The target is a zinc finger DksA/TraR C4-type domain-containing protein from a Gammaproteobacteria bacterium: MEKLSNQQLAAIRKRLLQLEKNLSQQMEINRDAASIVALDQTSVGRVSRMGAIQQQSIALSTRRKTCLRLKRVQDALRALADNGYGFCEQCNELIAFERLLARPEANLCISCQNHADTKT
The starting binder is a nanobody, a single antibody domain of 114 residues: QVQLQESGGGLVQAGGSLRLSCAASGSISDAYRVGWYRQAPGKQREFVAISRGSTTNYAGSVKGRFTISRDNAKNTVYLQMNSLEPEDTAVYYCNVIIKYKSYWGQGTQVTVSA

Predicted starting complex, target first:
Amino acid sequence: MEKLSNQQLAAIRKRLLQLEKNLSQQMEINRDAASIVALDQTSVGRVSRMGAIQQQSIALSTRRKTCLRLKRVQDALRALADNGYGFCEQCNELIAFERLLARPEANLCISCQNHADTKT
Amino acid sequence: QVQLQESGGGLVQAGGSLRLSCAASGSISDAYRVGWYRQAPGKQREFVAISRGSTTNYAGSVKGRFTISRDNAKNTVYLQMNSLEPEDTAVYYCNVIIKYKSYWGQGTQVTVSA
Repeated sequence: MEKLSNQQLAAIRKRLLQLEKNLSQQMEINRDAASIVALDQTSVGRVSRMGAIQQQSIALSTRRKTCLRLKRVQDALRALADNGYGFCEQCNELIAFERLLARPEANLCISCQNHADTKT
Repeated sequence: QVQLQESGGGLVQAGGSLRLSCAASGSISDAYRVGWYRQAPGKQREFVAISRGSTTNYAGSVKGRFTISRDNAKNTVYLQMNSLEPEDTAVYYCNVIIKYKSYWGQGTQVTVSA
């Protein structure tokens, strides 16, 4: 019977809590930056307007990636609280501890994640 | 320890419906996740449907045709399968995750004829 030890779970929980804090802070900073760029659009010339549109696009993409990661972190914390953390959602095998230590918000084992990444 | 027993499989023609049941020997109200997986001959076991809390998720090939549900009072998980296709032919397994342990049933055969 394979399962994560209490020590391993404690280490993962600590990393998830720190990651949640960091990502939440990034969401606050990114929201302010996106708002400021949008306000500047009305007062600048064509060349400056194209630069501002590109910066806004980058900020929105970064915000989307941060939001998705934060959601996965929160799902992982919920799984810990509900005593179900560590199982791949696609194949239901236990995810390797080394993968979870590196990426504690992972919901797929490395094999299933690779398949999902190639299905763009 | 929780033991799971699937039932409701069988032979059905394409376009038909089946309802699978998974009876648990103990309470599943504490289950973090309940789910259905399937394994066709010569293939790896694959995800069909999972339910955790108020969230459900389905494999793309069955979305809109299959519905997972559970009755905690009866300690039973269900899979309603509609508009069945020959490609749905497989052994269907019930799975629950409780207290960091994954429990599997023995499976029930579903065969969909053209």

Residues are numbered sequentially along each chain as shown. Nothing described here has been made or tested in a laboratory; the structures are modelled, and every effect on binding is a prediction.

The site on the target combines a loop running from N83 to N92 with parts of nearby helices, at L9 and at A79, L80 and D82. Its character changes along its length. L9, L80 and F87 offer greasy surface, D82 and E89 carry negative charge, and N83 and N92 are polar. The chain's first residues, including E2 and K3, lie close by.

The nanobody meets this surface with its three variable loops and some framework residues. From CDR1, Y32 lies against A79, D82 and G84, while R33 touches E89 and hydrogen-bonds to N92 and to the backbone of C88. From CDR2, R52 forms a salt bridge with E89. CDR3 supplies the broadest contact: Y100 sits among L9, N83, G84 and Y85, I97 meets F87, and N95 and S102 both hydrogen-bond to N92. Framework residues Y37, F47 and W104 border the same loop around Q90 and N92.

The opening step makes the change I97E, in the middle of CDR3. It is predicted to diminish binding by a large margin, and the starting design remains the best design so far. I97 rests against the target's F87, whereas with E97 the model gives no dependable placement for the loop. A likely reason is that a negative charge is a poor partner for an aromatic ring that had a greasy neighbor.

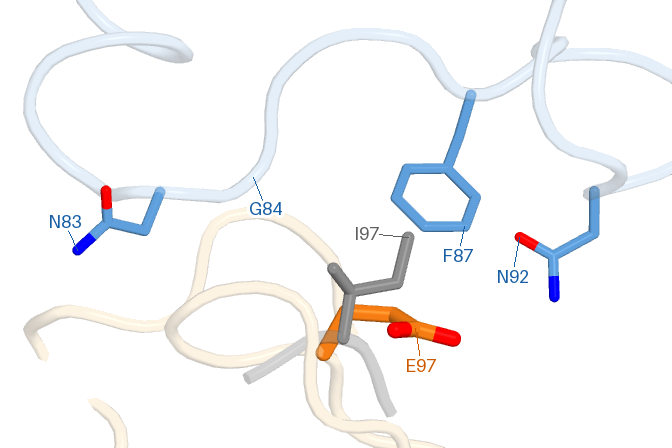
Close-up of I97E, with the old side chain in gray, the new one in orange and target residues N83, G84, F87 and N92 in blue. The close-ups each come from a single predicted structure, whose polar contacts are dashed; the description keeps to bonds found in a majority of the models.

Further along CDR3, the change Y100V is tried on the starting design. Predicted binding is reduced, and tyrosine stays. Y100 touches L9, N83, G84 and Y85 on the target, and its side chain hydrogen-bonds to the backbone of L80. V100 has no reliably modelled position. Valine is much smaller and has no ring, so it probably cannot cover the same patch.

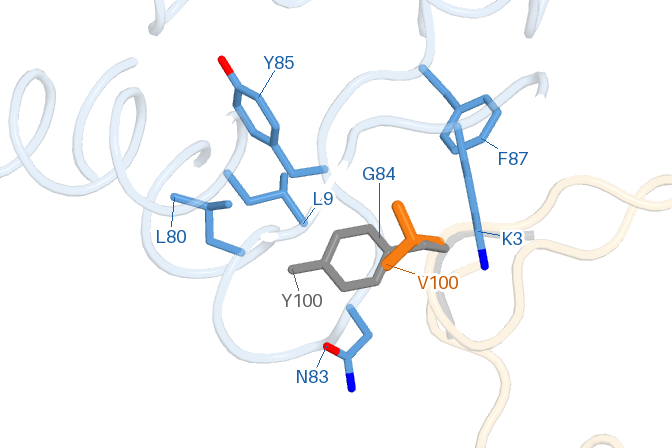
Y100V beside target residues K3, L9, L80, N83, G84, Y85 and F87.

The next step joins a CDR1 change to a CDR3 change: Y32F/I97R. Together they are predicted to diminish binding, so neither is kept. Y32 lies against A79, D82 and G84, and I97 against F87, but neither replacement can be placed with confidence. The arginine puts a charge where a greasy side chain had met F87, which may be part of the trouble. The pair alone cannot show how much each change contributes.

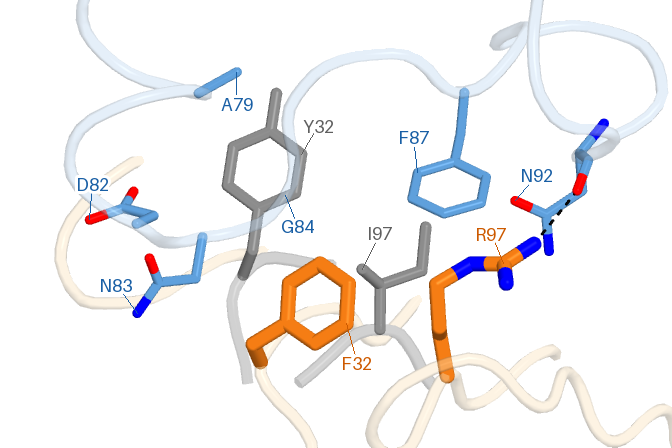
Y32F/I97R with target residues A79, D82, N83, G84, F87 and N92.

S102F, near the end of CDR3, replaces a very small side chain with a large aromatic one. The predicted loss of binding is large, and S102 is retained. Serine fits against F87 and hydrogen-bonds to N92; for F102 the model offers no trustworthy arrangement. The phenylalanine is probably too bulky for the space that serine occupies.

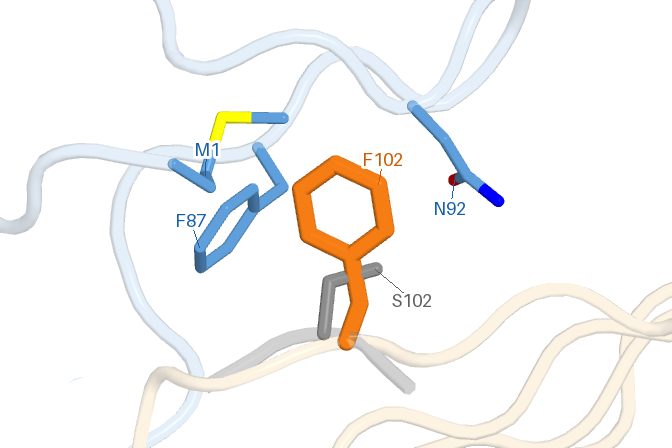
S102F near target residues M1, F87 and N92.

At K99, also in CDR3, the change is K99H. Predicted binding is unchanged, and the best design so far keeps its lysine. K99 is joined to N83 by a hydrogen bond between the two backbones, and H99 makes only a marginal contact with that residue. Since the recorded bond never involved the lysine side chain, that side chain probably matters little here.

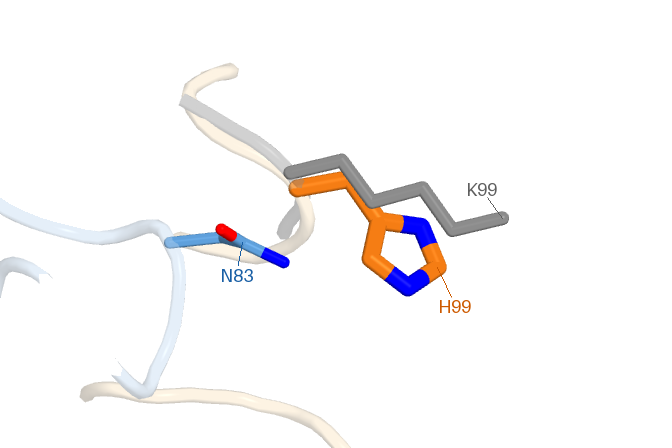
K99H and the target residue N83.

Y32I returns to CDR1, exchanging an aromatic residue for a branched aliphatic one. It is predicted to diminish binding and is not carried forward. Y32 spans A79, D82 and G84, a contact that the model cannot reproduce with any certainty for I32. Isoleucine is greasy but lacks the flat ring, which seems to be what this patch favors.

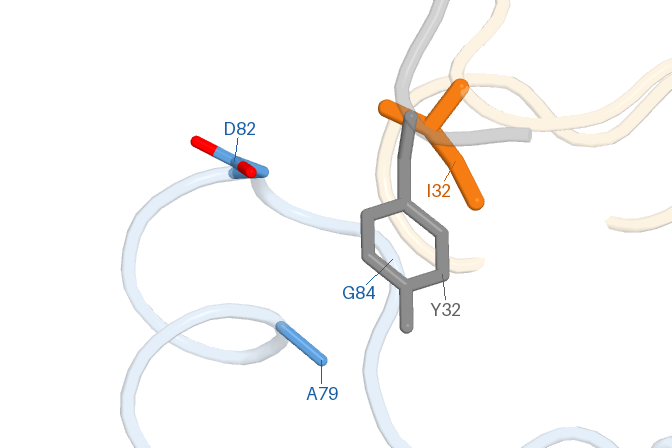
Y32I against target residues A79, D82 and G84.

Next door, R33N swaps a long, positively charged side chain for a short, neutral one. Predicted binding is reduced, and the arginine stays in place. R33 does several jobs at once: it touches E89 and hydrogen-bonds both to N92 and to the backbone of C88. None of these can be confirmed for N33, whose pose is unsettled. Asparagine is still polar, but it probably lacks the reach, and it certainly lacks the positive charge that suits acidic E89.

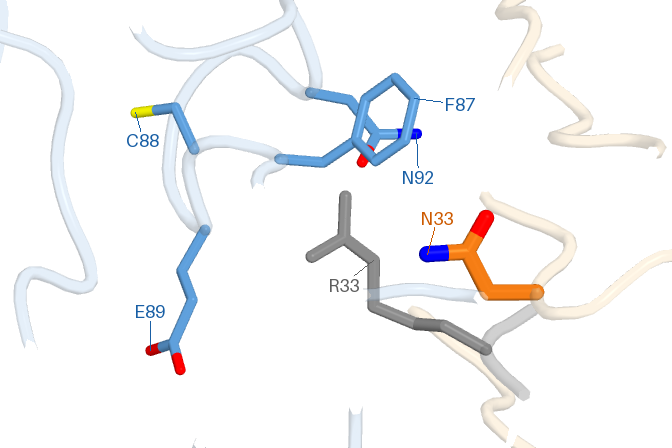
R33N with target residues F87, C88, E89 and N92.

S102T adds a single methyl group to the CDR3 serine. This leaves predicted binding unchanged, and the best design so far still carries S102. Both contacts survive, with T102 resting on F87 and hydrogen-bonding to N92 just as serine does. The two side chains are close in size and share a hydroxyl, which likely explains the even result.

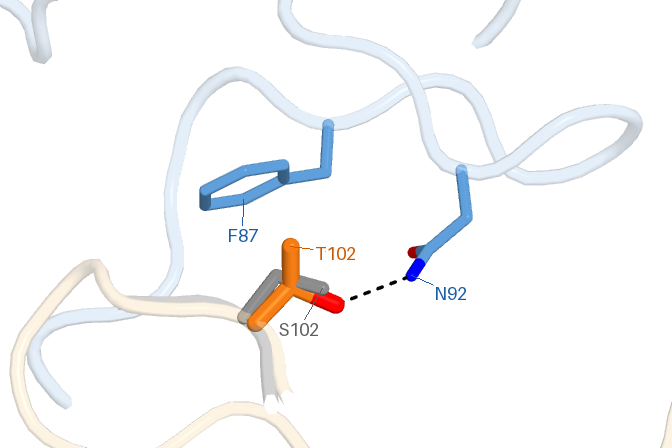
S102T beside target residues F87 and N92.

With Y32V, the CDR1 tyrosine gives way to a still smaller aliphatic side chain. Predicted binding is reduced once more at this position, and Y32 is kept. The tyrosine's contacts with A79, D82 and G84 have no reliable counterpart in the model of V32. Valine, like isoleucine, offers no aromatic ring, and it has less surface to cover the patch.

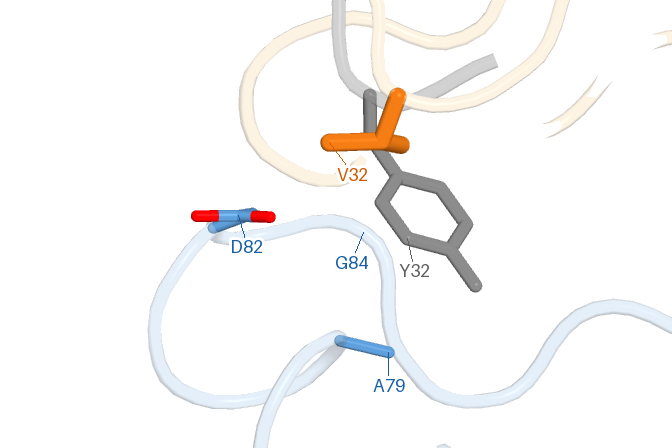
Y32V with target residues A79, D82 and G84.

The change N95T, at the start of CDR3, is predicted to boost binding. T95 therefore enters the best design so far, the first alteration to the starting sequence. N95 hydrogen-bonds to N92 on the target, and so does T95. Around it, Y37 gains a contact with Q90 while S102 loses its own hydrogen bond to N92. These small exchanges do not clearly account for the gain.

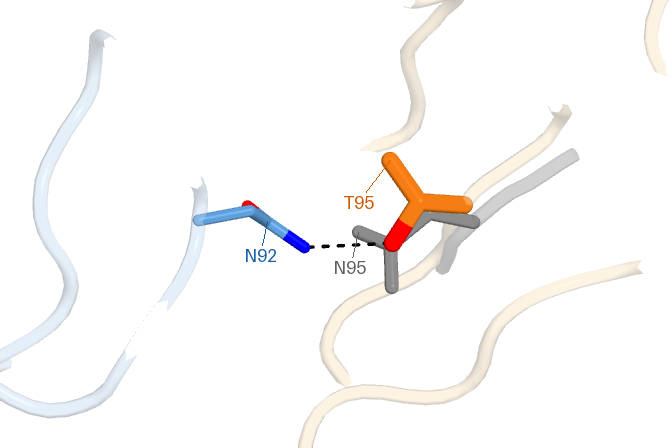
N95T facing the target residue N92.

On this new background, R33S is tried in CDR1. It is predicted to diminish binding, and R33 remains. Arginine's contact with E89 and its hydrogen bonds to N92 and the C88 backbone are all lost from view, because S33 adopts no dependable pose. Serine is short and uncharged, so the explanation offered for asparagine probably holds here too.

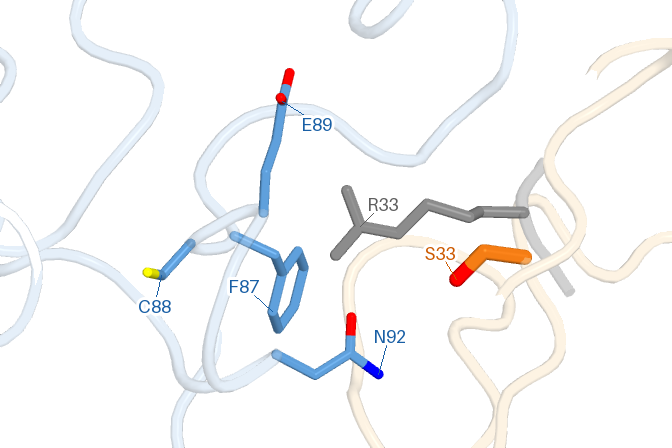
R33S near target residues F87, C88, E89 and N92.

T95Y puts a large aromatic side chain at the position just altered. Predicted binding is reduced, and T95 is retained. Threonine's hydrogen bond to N92 is not recovered in any reliable way by Y95. Tyrosine also has a hydroxyl, so polarity alone does not settle the matter; its size is the likelier obstacle.

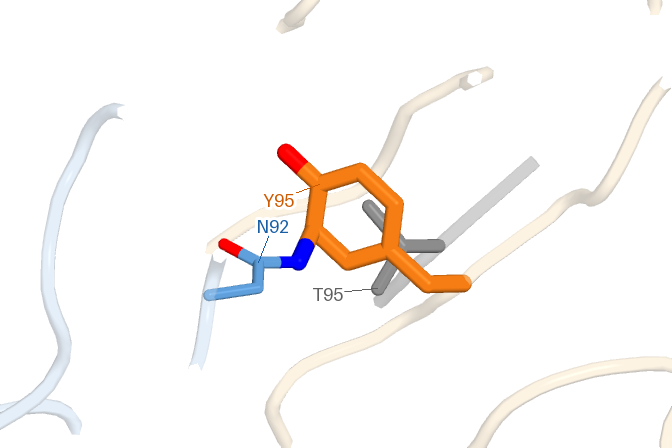
T95Y with the target residue N92.

T95S trims the same side chain by one methyl group. Predicted binding is unchanged, and threonine stays in the best design so far. S95 keeps the hydrogen bond to N92. Nearby, Y37 now hydrogen-bonds to N92 instead of to the E89 backbone and loses its touch on Q90, F47 pairs backbone to backbone with Q90, and I97 reaches N92. The gains and losses seem to offset one another.

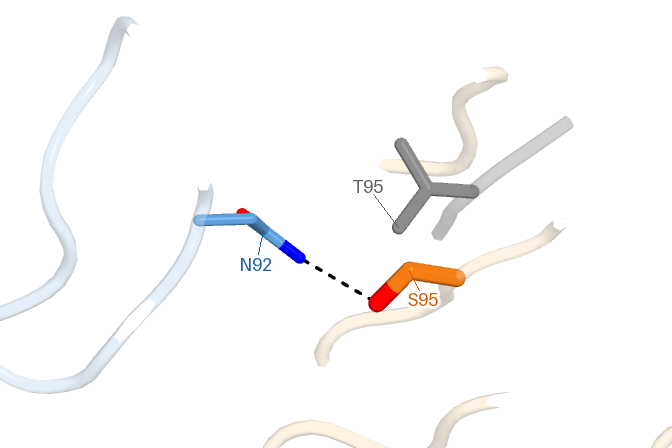
T95S and the target residue N92.

Two changes come together in Y32F/T95V, and each removes a hydroxyl. Predicted binding is unchanged, so neither is adopted. F32 touches the same A79, D82 and G84 as tyrosine did, which suggests that the ring matters more than the hydroxyl. V95 cannot hydrogen-bond through its side chain and simply rests on N92, while S102 regains a hydrogen bond to that residue and Y37 loses Q90. The overall balance belongs to the pair.

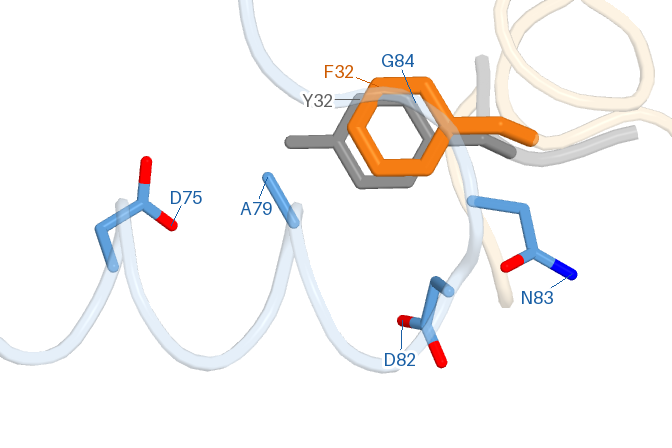
The Y32F half of Y32F/T95V, with target residues D75, A79, D82, N83 and G84.

In CDR2, I50F is predicted to boost binding, and F50 joins T95 in the best design so far. In the model being improved, I50 has no steady contact with the target. F50 rests against E89, and K101 in CDR3 now touches M1. The larger aromatic side chain probably fills space that isoleucine left unused.

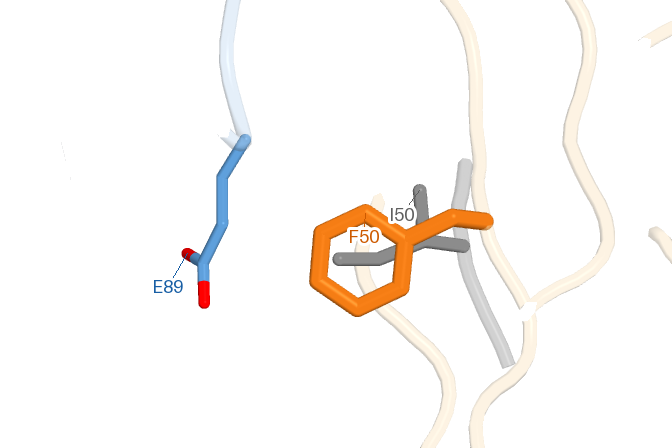
I50F beside the target residue E89.

Another CDR3 pair, I97V/K101E, combines a slight trimming with a reversal of charge. It leaves predicted binding unchanged and is set aside. V97 still meets F87 and also touches G84. E101 gives up lysine's contact with M1 for a salt bridge with K3, a sensible match of opposite charges. Against that, T95 loses its hydrogen bond to N92 and Y100 its contact with K3, which may cancel the benefit.

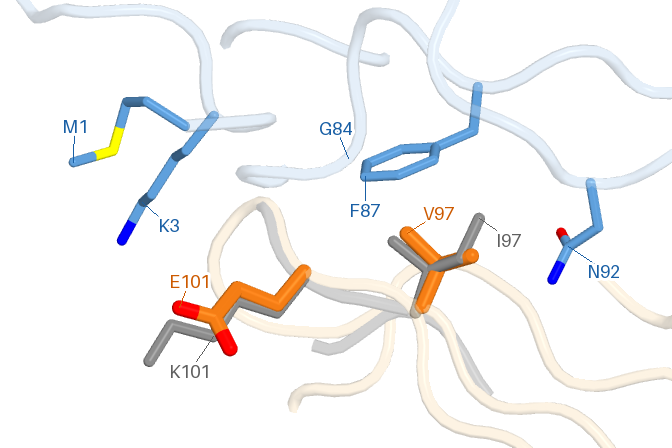
I97V/K101E with target residues M1, K3, G84, F87 and N92.

Y100F/S102A strips a hydroxyl from each of two CDR3 side chains. Predicted binding is improved, and both changes are carried forward alongside T95 and F50. F100 gives up the hydrogen bond to the L80 backbone and the contacts with K3 and Y85, yet it touches L80 directly and keeps L9, N83 and G84, as well as the backbone hydrogen bond to N83. A102 still lies against F87, and I97 gains G84. Less polar side chains may suit this greasy patch better, but the pair does not show which change brings the gain.

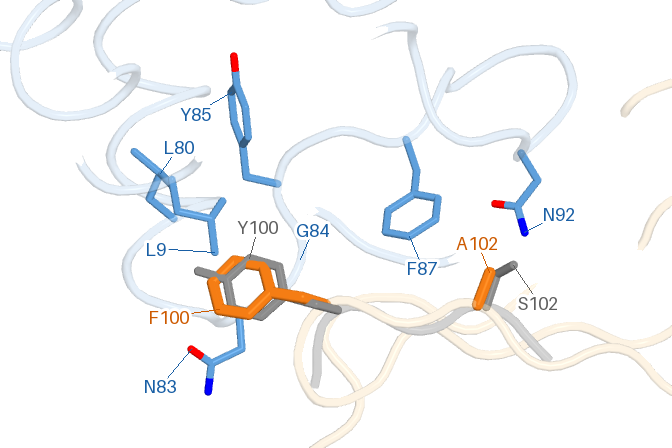
Y100F/S102A with target residues L9, L80, N83, G84, Y85, F87 and N92.

The step F50R/F100I replaces two aromatic residues, one in CDR2 and one in CDR3. Predicted binding is reduced, and both phenylalanines stay. R50 hydrogen-bonds to the backbone of E89, but I100 keeps only L9 and N83, losing L80 and G84. Y37 loses its hydrogen bond to the E89 backbone, F47 its contact with Q90, and I97 its contact with G84. Losing two rings at once probably weakens the fit, though the share due to each is unknown.

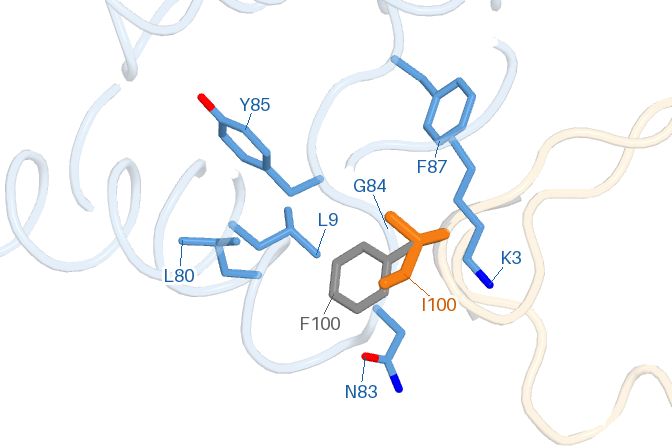
The F100I half of F50R/F100I, with target residues K3, L9, L80, N83, G84, Y85 and F87.

The best design overall therefore carries I50F, N95T, Y100F and S102A, and its predicted binding is far better than that of the starting nanobody: QVQLQESGGGLVQAGGSLRLSCAASGSISDAYRVGWYRQAPGKQREFVAFSRGSTTNYAGSVKGRFTISRDNAKNTVYLQMNSLEPEDTAVYYCTVIIKFKAYWGQGTQVTVSA

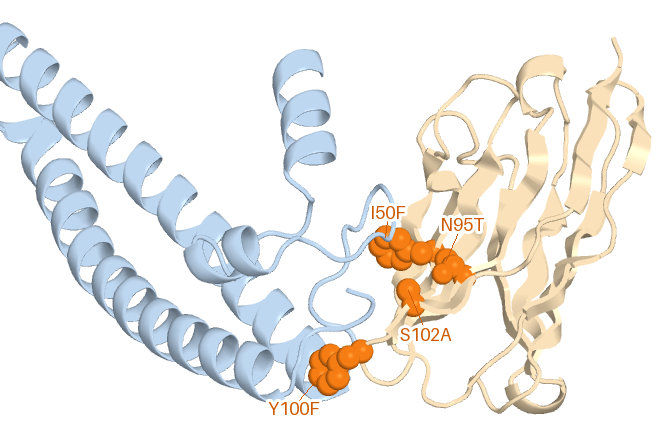
The whole complex, with the target in pale blue, the binder in pale orange, and the changed side chains F50, T95, F100 and A102 as orange spheres.

What the predictions favor for this target is an aromatic and greasy core, framed by a few well-placed polar and charged contacts. Position 100 is central to that core. It favors an aromatic ring over L9, L80, N83 and G84: valine is predicted to be worse, and isoleucine also falls short, though only in company with F50R. Phenylalanine appears in a favorable pair, so its advantage over tyrosine is not isolated. Position 32 likewise favors a ring against A79, D82 and G84. Isoleucine and valine both reduce predicted binding there, while phenylalanine keeps the contacts in a pair that comes out even.

Position 97, facing F87, calls for a greasy side chain. Glutamate is strongly disfavored, arginine appears in an unfavorable pair, and valine is tolerated alongside K101E. Position 102 needs something small beside F87: serine and threonine are predicted to be equivalent, alanine belongs to a favorable pair, and phenylalanine costs a great deal. Position 95, next to N92, also favors a compact side chain. Threonine improves on asparagine and serine matches threonine, whereas tyrosine is disfavored.

Around E89, the predictions favor a long, positive side chain at position 33, since neither asparagine nor serine replaces arginine. R52, which was never varied, holds a salt bridge with the same glutamate. Phenylalanine at position 50 adds a further contact there and is favored over isoleucine. At the edge, K101 pairs with E2 in the best design, but this position looks less decisive, as does position 99. The things to avoid, then, are charge against F87, bulk at positions 95 and 102, and the loss of the rings at 32 and 100 or of the arginine at 33.